Side-chain changes in a nanobody directed at a diguanylate cyclase

The nanobody covers a largely hydrophobic surface of the diguanylate cyclase from Copranaerobaculum intestinale, where one face of a helix lies beside beta strands and adjoining loops. All structures and binding effects described here come from computation, and the predictions may be mistaken.

Target sequence: MFLMLDIDYFKQYNDLYGHVQGDVCIQKIANLIQKISHEENAISIRYGGEEFLVVKFSKHPFSAEAFAKKLLEAIKKEHIERSDTEQGCVSISAGLWYQKLHSIHHIEQGIKYADEALYEAKNAGRDQIVRSSCFDEMKDMSS

Starting nanobody sequence: DVQLVESGGGLVQPGGSLRLSCAASESIVRFYIMAWYRQGPGEQRELVAVIFTNGRTVYADSVKGRFTISRDNAKNMVYLLMSNLRPEDTAVYYCNRPQREPWGQGTQVTVSS

Predicted starting complex, target first:
Amino acid sequence: MFLMLDIDYFKQYNDLYGHVQGDVCIQKIANLIQKISHEENAISIRYGGEEFLVVKFSKHPFSAEAFAKKLLEAIKKEHIERSDTEQGCVSISAGLWYQKLHSIHHIEQGIKYADEALYEAKNAGRDQIVRSSCFDEMKDMSS
Amino acid sequence: DVQLVESGGGLVQPGGSLRLSCAASESIVRFYIMAWYRQGPGEQRELVAVIFTNGRTVYADSVKGRFTISRDNAKNMVYLLMSNLRPEDTAVYYCNRPQREPWGQGTQVTVSS
Repeated sequence: MFLMLDIDYFKQYNDLYGHVQGDVCIQKIANLIQKISHEENAISIRYGGEEFLVVKFSKHPFSAEAFAKKLLEAIKKEHIERSDTEQGCVSISAGLWYQKLHSIHHIEQGIKYADEALYEAKNAGRDQIVRSSCFDEMKDMSS
Repeated sequence: DVQLVESGGGLVQPGGSLRLSCAASESIVRFYIMAWYRQGPGEQRELVAVIFTNGRTVYADSVKGRFTISRDNAKNMVYLLMSNLRPEDTAVYYCNRPQREPWGQGTQVTVSS
């Protein structure tokens, strides 16, 4: 499982509240992502300034969508106030990719496909998860 | 800007060993997935080994059991220990964070009889 996360409208948050408050916001979100990821035996990485990558390898079935949903809901429950959105609080968007079989070749693909799905989540209105449907390239690589 | 400096390459005989080093200009090794890549003559750059922030490693099938990726977070260094080298391991070797720029200059490894 590869999950790319981004803080919704974060540039506007910084424009409104300043960089110091923006850094506090990022740190709160990073800590929450790390806590939930550690509880689920997943690896959390700060991938960029306001982007995060969560990676999980599992031989057992688990719901990647339920995990991603848990993260988005936990961020909203923190209720980090902002006056420039309808929700009044900070939210995140997520791109999700997962397959049953993983090899070294899937690490680059997983990051790429999760990032592309994140872009779609932003275009679809943010505050949501989009799962990548890319399977054909994985079939070609596994052959 | 992050700068990556690969070193430790050279000419070795088949069956020989080398240890490659990667120095990063910033304290990034502790916080990111780090990887080694290689590019043979006329070939595309390929992923060889990955080390995750929790120490988990993944290898290309062509190098499993021969190559070992490791990290030293205090020194901000990544290493690739290569053993039982073959002529097909001849390439320029690069380290980086996956899906990230810029690339370093790389270090040439040549395996010839």

Residues are numbered sequentially along each chain, not by an antibody scheme. At the start, the binder's CDR1 and CDR2 cover the target's strand residues Ile43, Ile45 and Val55 and its loop residue Phe57. CDR2 and the framework meet the target helix at Ile104, Ile107 and Glu108, while CDR3 reaches Glu108, Ile111 and the loop residue Tyr47. Each candidate is made by changing the binder in the current lead, initially this starting design, and is compared with that lead.

The change P98I, in CDR3, is predicted to be beneficial. The proline makes a backbone hydrogen bond to the target's Tyr47, whereas the isoleucine lies against the target helix at Ile107, Glu108 and Ile111. Binder Leu47 also gains contact with Glu108, although binder Gln99 loses a hydrogen bond to that residue. The added nonpolar packing appears to outweigh the lost polar contacts, and this candidate becomes the current lead.

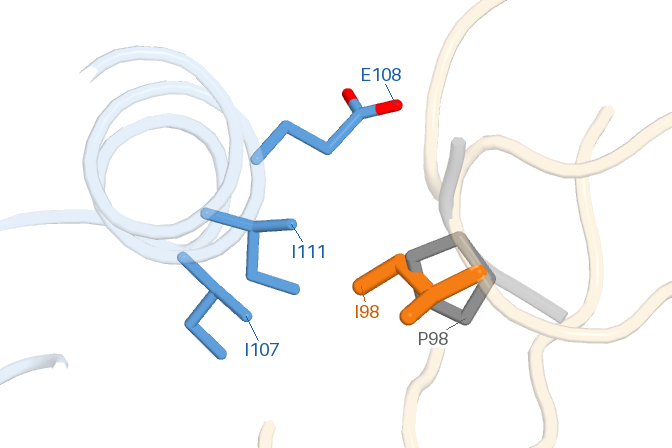
P98I beside target Ile107, Glu108 and Ile111, with the old side chain in gray, the new one in orange and the target in blue. Each close-up shows one of several predicted models, with close polar atoms joined by dashes; only those that persist from model to model count as bonds in the text.

The CDR2 pair N54S/Y59P is predicted to be harmful. Serine keeps the asparagine's contact with target Ile43, and position 59 only grazes target Ile104 before and after. Farther away, binder Ile98 loses contact with Ile107. Proline may strain the backbone and shift the fit, but the effects of the two changes cannot be separated.

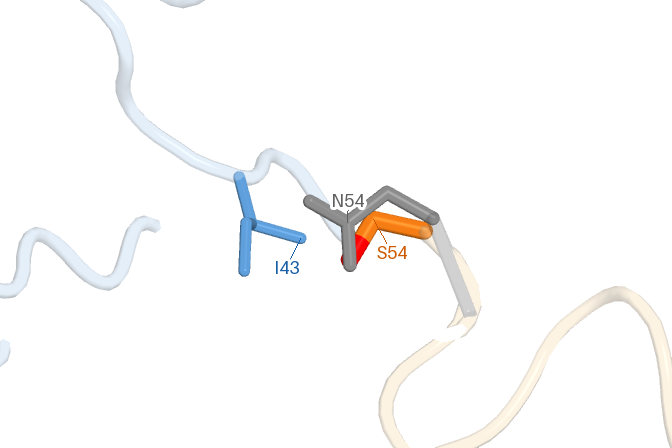
N54S beside target Ile43.

Together, V58E/Q99L are predicted to be helpful. In CDR2, glutamate lies against the target's Ile104 and Ile107 just as valine does. In CDR3, Gln99 touches target Glu108 and hydrogen-bonds to its backbone, while leucine gives up that bond and extends across Glu108, Ile111 and Lys112. Leucine plausibly suits Ile111 and the aliphatic stems of the charged residues, though either change could contribute. Both are carried forward in the new lead.

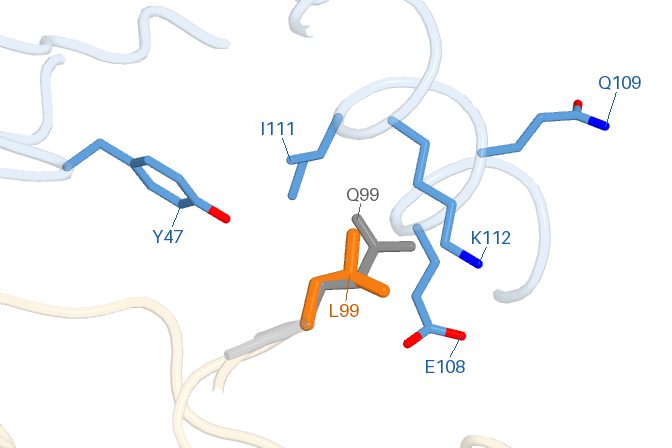
Q99L with target Tyr47, Glu108, Gln109, Ile111 and Lys112.

F52S/T53I, in CDR2, is predicted to be strongly deleterious, and the candidate cannot be placed reliably on the target. In the current lead, Phe52 sits among the target's Ile43, Phe57 and Ile107, while Thr53 only brushes the strand from Ile43 to Ile45. Replacing the aromatic ring with a small polar group probably leaves a hydrophobic hollow unfilled, although T53I may share the blame.

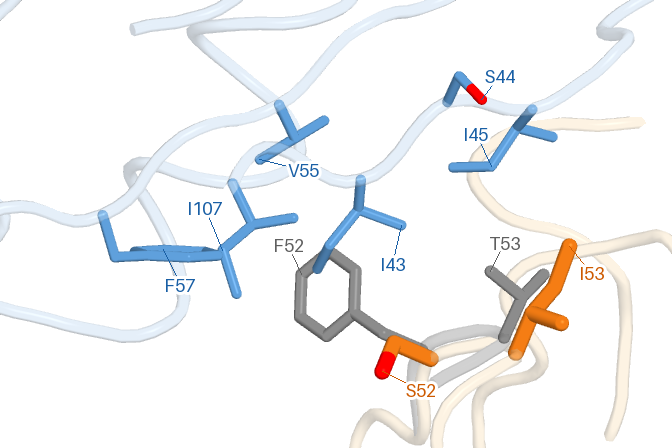
F52S/T53I laid onto the earlier design's pose, with target Ile43, Ser44, Ile45, Val55, Phe57 and Ile107.

E58V/I98L is predicted to be very harmful. The restored valine touches the same target residues as glutamate, Ile104 and Ile107. Leu98 keeps the target's Ile107 and Ile111 but no longer reaches Glu108, and neighboring binder Leu99 loses Ile111. The CDR3 loop thus appears to sit less closely on the helix.

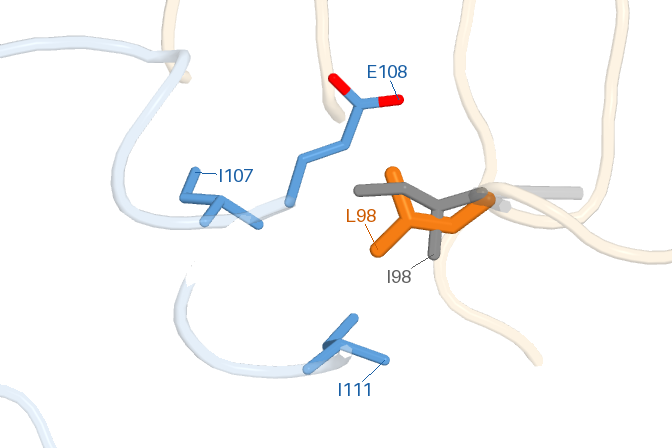
I98L, from the E58V/I98L candidate, with target Ile107, Glu108 and Ile111.

For N54D, the predicted effect is deleterious. Both side chains rest on target Ile43, so the contacts do not explain the result. One possibility is that a charged carboxylate is more costly to shield from water against this nonpolar residue than a neutral amide.

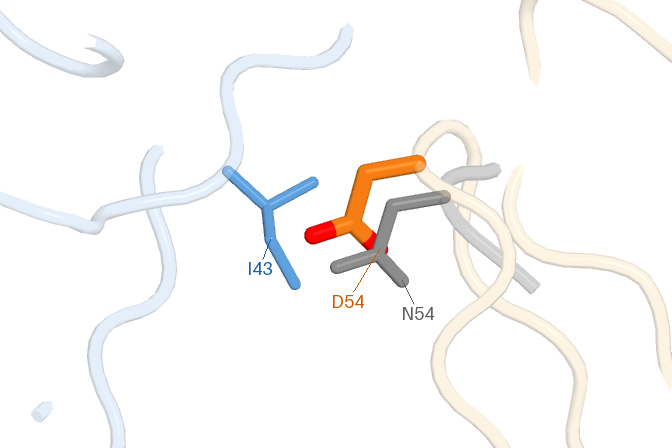
N54D beside target Ile43.

On its own, I98L is predicted to be harmful. Of the target's Ile107, Glu108 and Ile111, the leucine retains only Ile111, and binder Leu99 loses both Ile111 and Lys112. Because leucine and isoleucine are isomers, shape is the likely cause: branching next to the backbone may seat this part of CDR3 better. The penalty is smaller than for E58V/I98L, which suggests that glutamate is preferable to valine at position 58 in this setting, despite their similar contacts.

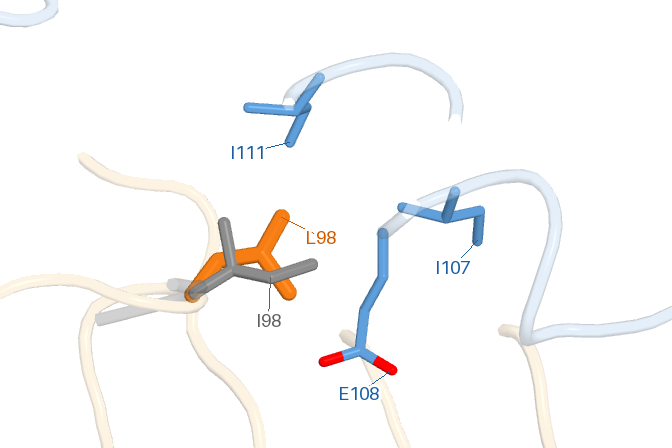
I98L as a single change, with target Ile107, Glu108 and Ile111.

The combination E58Y/L99E is predicted to be severely deleterious. Tyrosine adds target Phe57 to the existing contacts with Ile104 and Ile107. Glu99, however, leaves Ile111 and Lys112 and brings its negative charge close to the target's Glu108. That residue also loses its hydrogen bond from binder Tyr37 and its contact with binder Ile98. Charge repulsion is a plausible contributor, although the tyrosine's share is unknown.

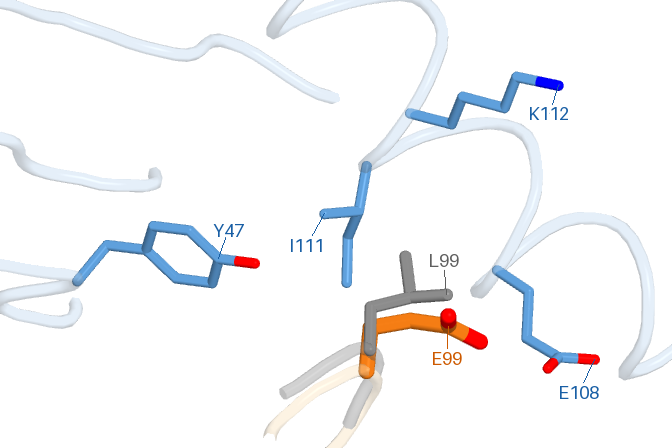
L99E with target Tyr47, Glu108, Ile111 and Lys112.

Y32P/L99Q is predicted to be harmful. In CDR1, Tyr32 only skims the target's Arg46 and Tyr47, whereas proline rests on Ile45 and Tyr47. Alongside this, binder Ile33 loses Ile45, and binder Arg100 loses its hydrogen bond to the Tyr47 backbone. Gln99 hydrogen-bonds to target Glu108 but gives up Ile111 and Lys112. With contacts lost in both loops, neither change can be singled out.

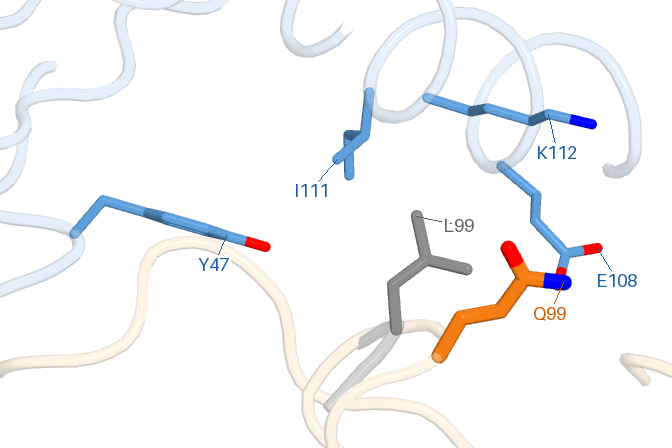
L99Q with target Tyr47, Glu108, Ile111 and Lys112.

A single CDR2 change, R56F, is predicted to be deleterious. Arginine and phenylalanine both lie against target Phe57, so the second aromatic ring brings no new partner. The contacts leave the penalty unexplained, though the rigid ring may fit here less readily than a more flexible side chain.

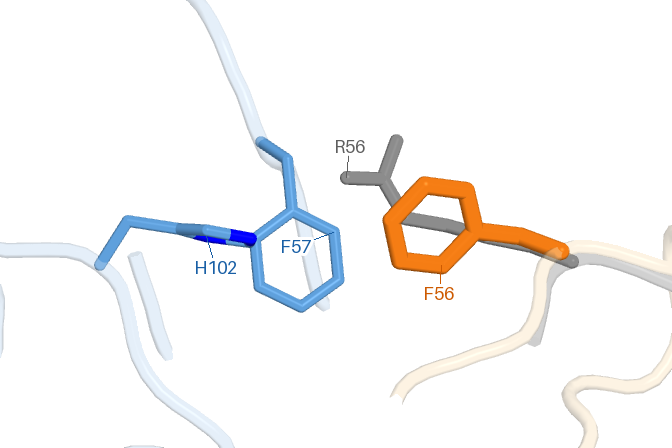
R56F with target Phe57 and His102.

I98E/L99R is predicted to be highly harmful, and no dependable binding arrangement emerges. The original side chains together cover the target's Ile107, Glu108, Ile111 and Lys112. Replacing both with charged residues probably removes the nonpolar patch that holds CDR3 on the helix, and could bring Glu98 near Glu108 and Arg99 near Lys112.

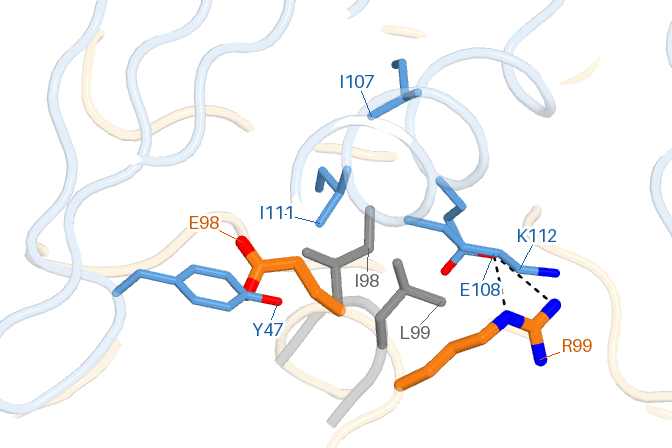
I98E/L99R with target Tyr47, Ile107, Glu108, Ile111 and Lys112.

With F52W/L99W, the predicted effect is strongly deleterious, and the binder's position becomes uncertain. In the current lead, Phe52 fits among the target's Ile43, Phe57 and Ile107, and Leu99 lies along the helix. Tryptophan keeps both positions hydrophobic, so excess bulk at one or both is the likely difficulty.

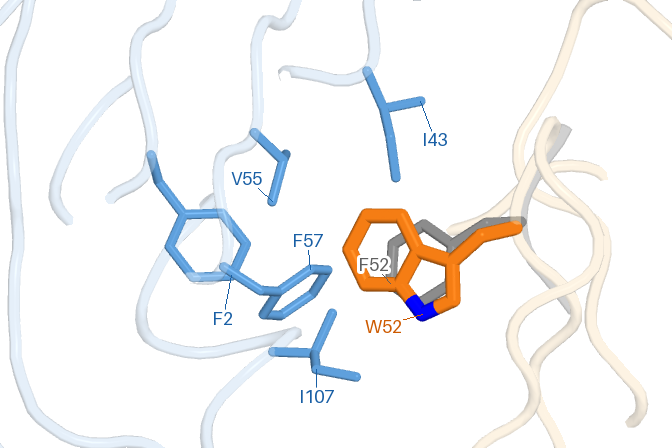
F52W with target Phe2, Ile43, Val55, Phe57 and Ile107.

E58Y/L99I is predicted to be very harmful. Tyr58 again adds target Phe57, while Ile99 keeps the leucine's contacts with Glu108, Ile111 and Lys112 and gains a backbone hydrogen bond to target Tyr47. These added contacts do not account for the outcome. Both candidates carrying Tyr58 fare much worse than the lead, which casts suspicion on the ring without isolating its effect.

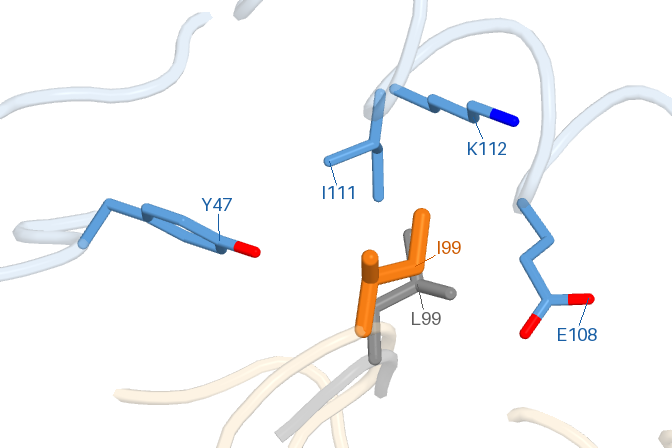
L99I with target Tyr47, Glu108, Ile111 and Lys112.

The pair T53S/I98W is predicted to be severely deleterious and yields no trustworthy placement. Serine removes only a methyl group from a residue that hardly meets the target strand. Tryptophan replaces the isoleucine fitted against the target's Ile107, Glu108 and Ile111. Since even leucine is unfavorable there, the large ring is the more probable cause.

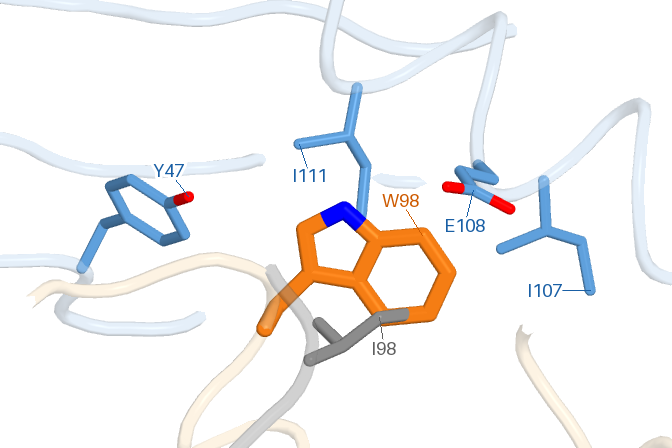
I98W with target Tyr47, Ile107, Glu108 and Ile111.

I33L/R100H is predicted to be beneficial. Leu33 in CDR1 stays on target Ile45, and His100 in CDR3 preserves the arginine's packing against target Tyr47 and the hydrogen bond to its backbone. The gains appear nearby: binder Phe31 forms a backbone-to-backbone hydrogen bond with target Arg46, binder Tyr32 settles against Arg46, and binder Phe52 reaches Ile45. One or both changes seem to let the binder sit closer to the strand, and the candidate becomes the current lead.

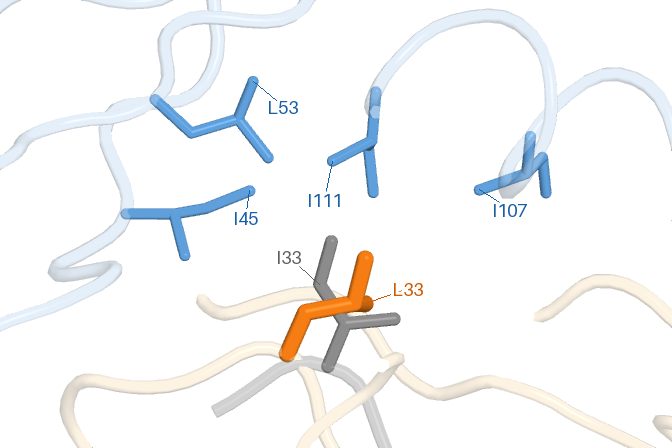
I33L with target Ile45, Leu53, Ile107 and Ile111.

L33W/E58G is predicted to be strongly harmful, leaving no well-defined complex. In the current lead, Leu33 rests on target Ile45 and Glu58 on target Ile107. Tryptophan may crowd the first site, while glycine removes the side chain from the second and could loosen CDR2. Their separate effects are unknown.

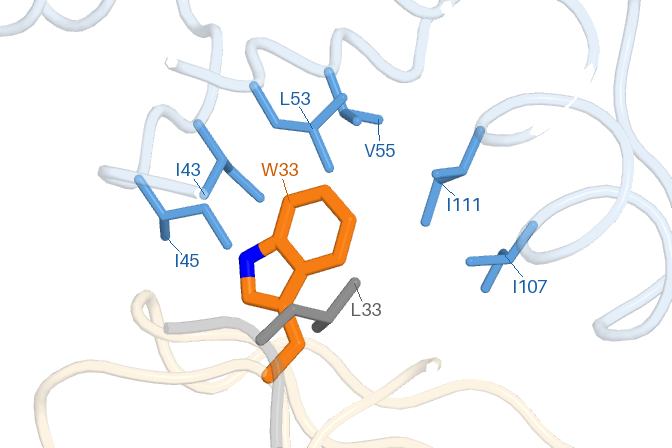
L33W with target Ile43, Ile45, Leu53, Val55, Ile107 and Ile111.

F31E/R56L is predicted to be neutral. Glu31 retains the backbone hydrogen bond to target Arg46 and adds a salt bridge with it, while Leu56 takes over the arginine's contact with target Phe57. An exposed salt bridge may add little in water, or the two changes may offset each other. The current lead is retained.

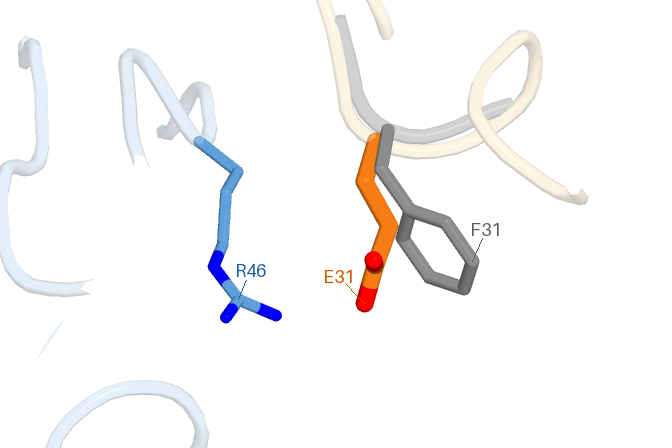
F31E beside target Arg46.

The best design overall carries I33L/V58E/P98I/Q99L/R100H. It is predicted to bind far better than the starting nanobody, and its interface is modelled with confidence.

Final nanobody sequence: DVQLVESGGGLVQPGGSLRLSCAASESIVRFYLMAWYRQGPGEQRELVAVIFTNGRTEYADSVKGRFTISRDNAKNMVYLLMSNLRPEDTAVYYCNRILHEPWGQGTQVTVSS

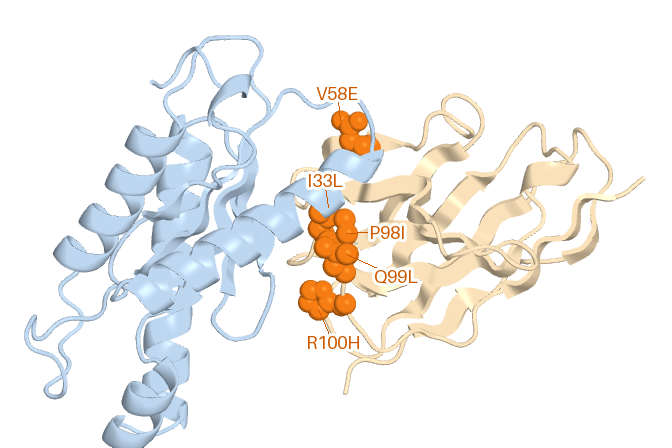
The final complex, with the target in pale blue, the binder in pale orange and the side chains that differ from the start as orange spheres.

Against this target, the predictions favor closely fitted, medium-sized hydrophobic side chains at the center of the interface. Binder positions 98 and 99 do best with isoleucine and leucine, respectively, covering the target helix around Glu108, Ile111 and Lys112. Phenylalanine at position 52 bridges the target's Ile43, Ile45, Val55, Phe57 and Ile107. Leucine at 33, introduced together with histidine at 100, accompanies a closer fit along target Ile45 to Tyr47.

Around this core, the favored design keeps hydrogen bonds from binder Tyr37 to the target's Glu108, and from binder Phe31, Thr53 and His100 to the target backbone at Arg46, Ser44 and Tyr47, respectively. Neutral asparagine is preferred to aspartate at binder position 54, and glutamate is the favored residue at 58.

The predictions argue against leucine at 98 and phenylalanine at 56. Less directly, because the evidence comes from paired changes, they disfavor charged residues at 98 and 99, tryptophan in the core, serine at 52, tyrosine or glycine at 58, and proline at 32 or 59. Extra contacts, even a salt bridge, do not by themselves ensure better predicted binding.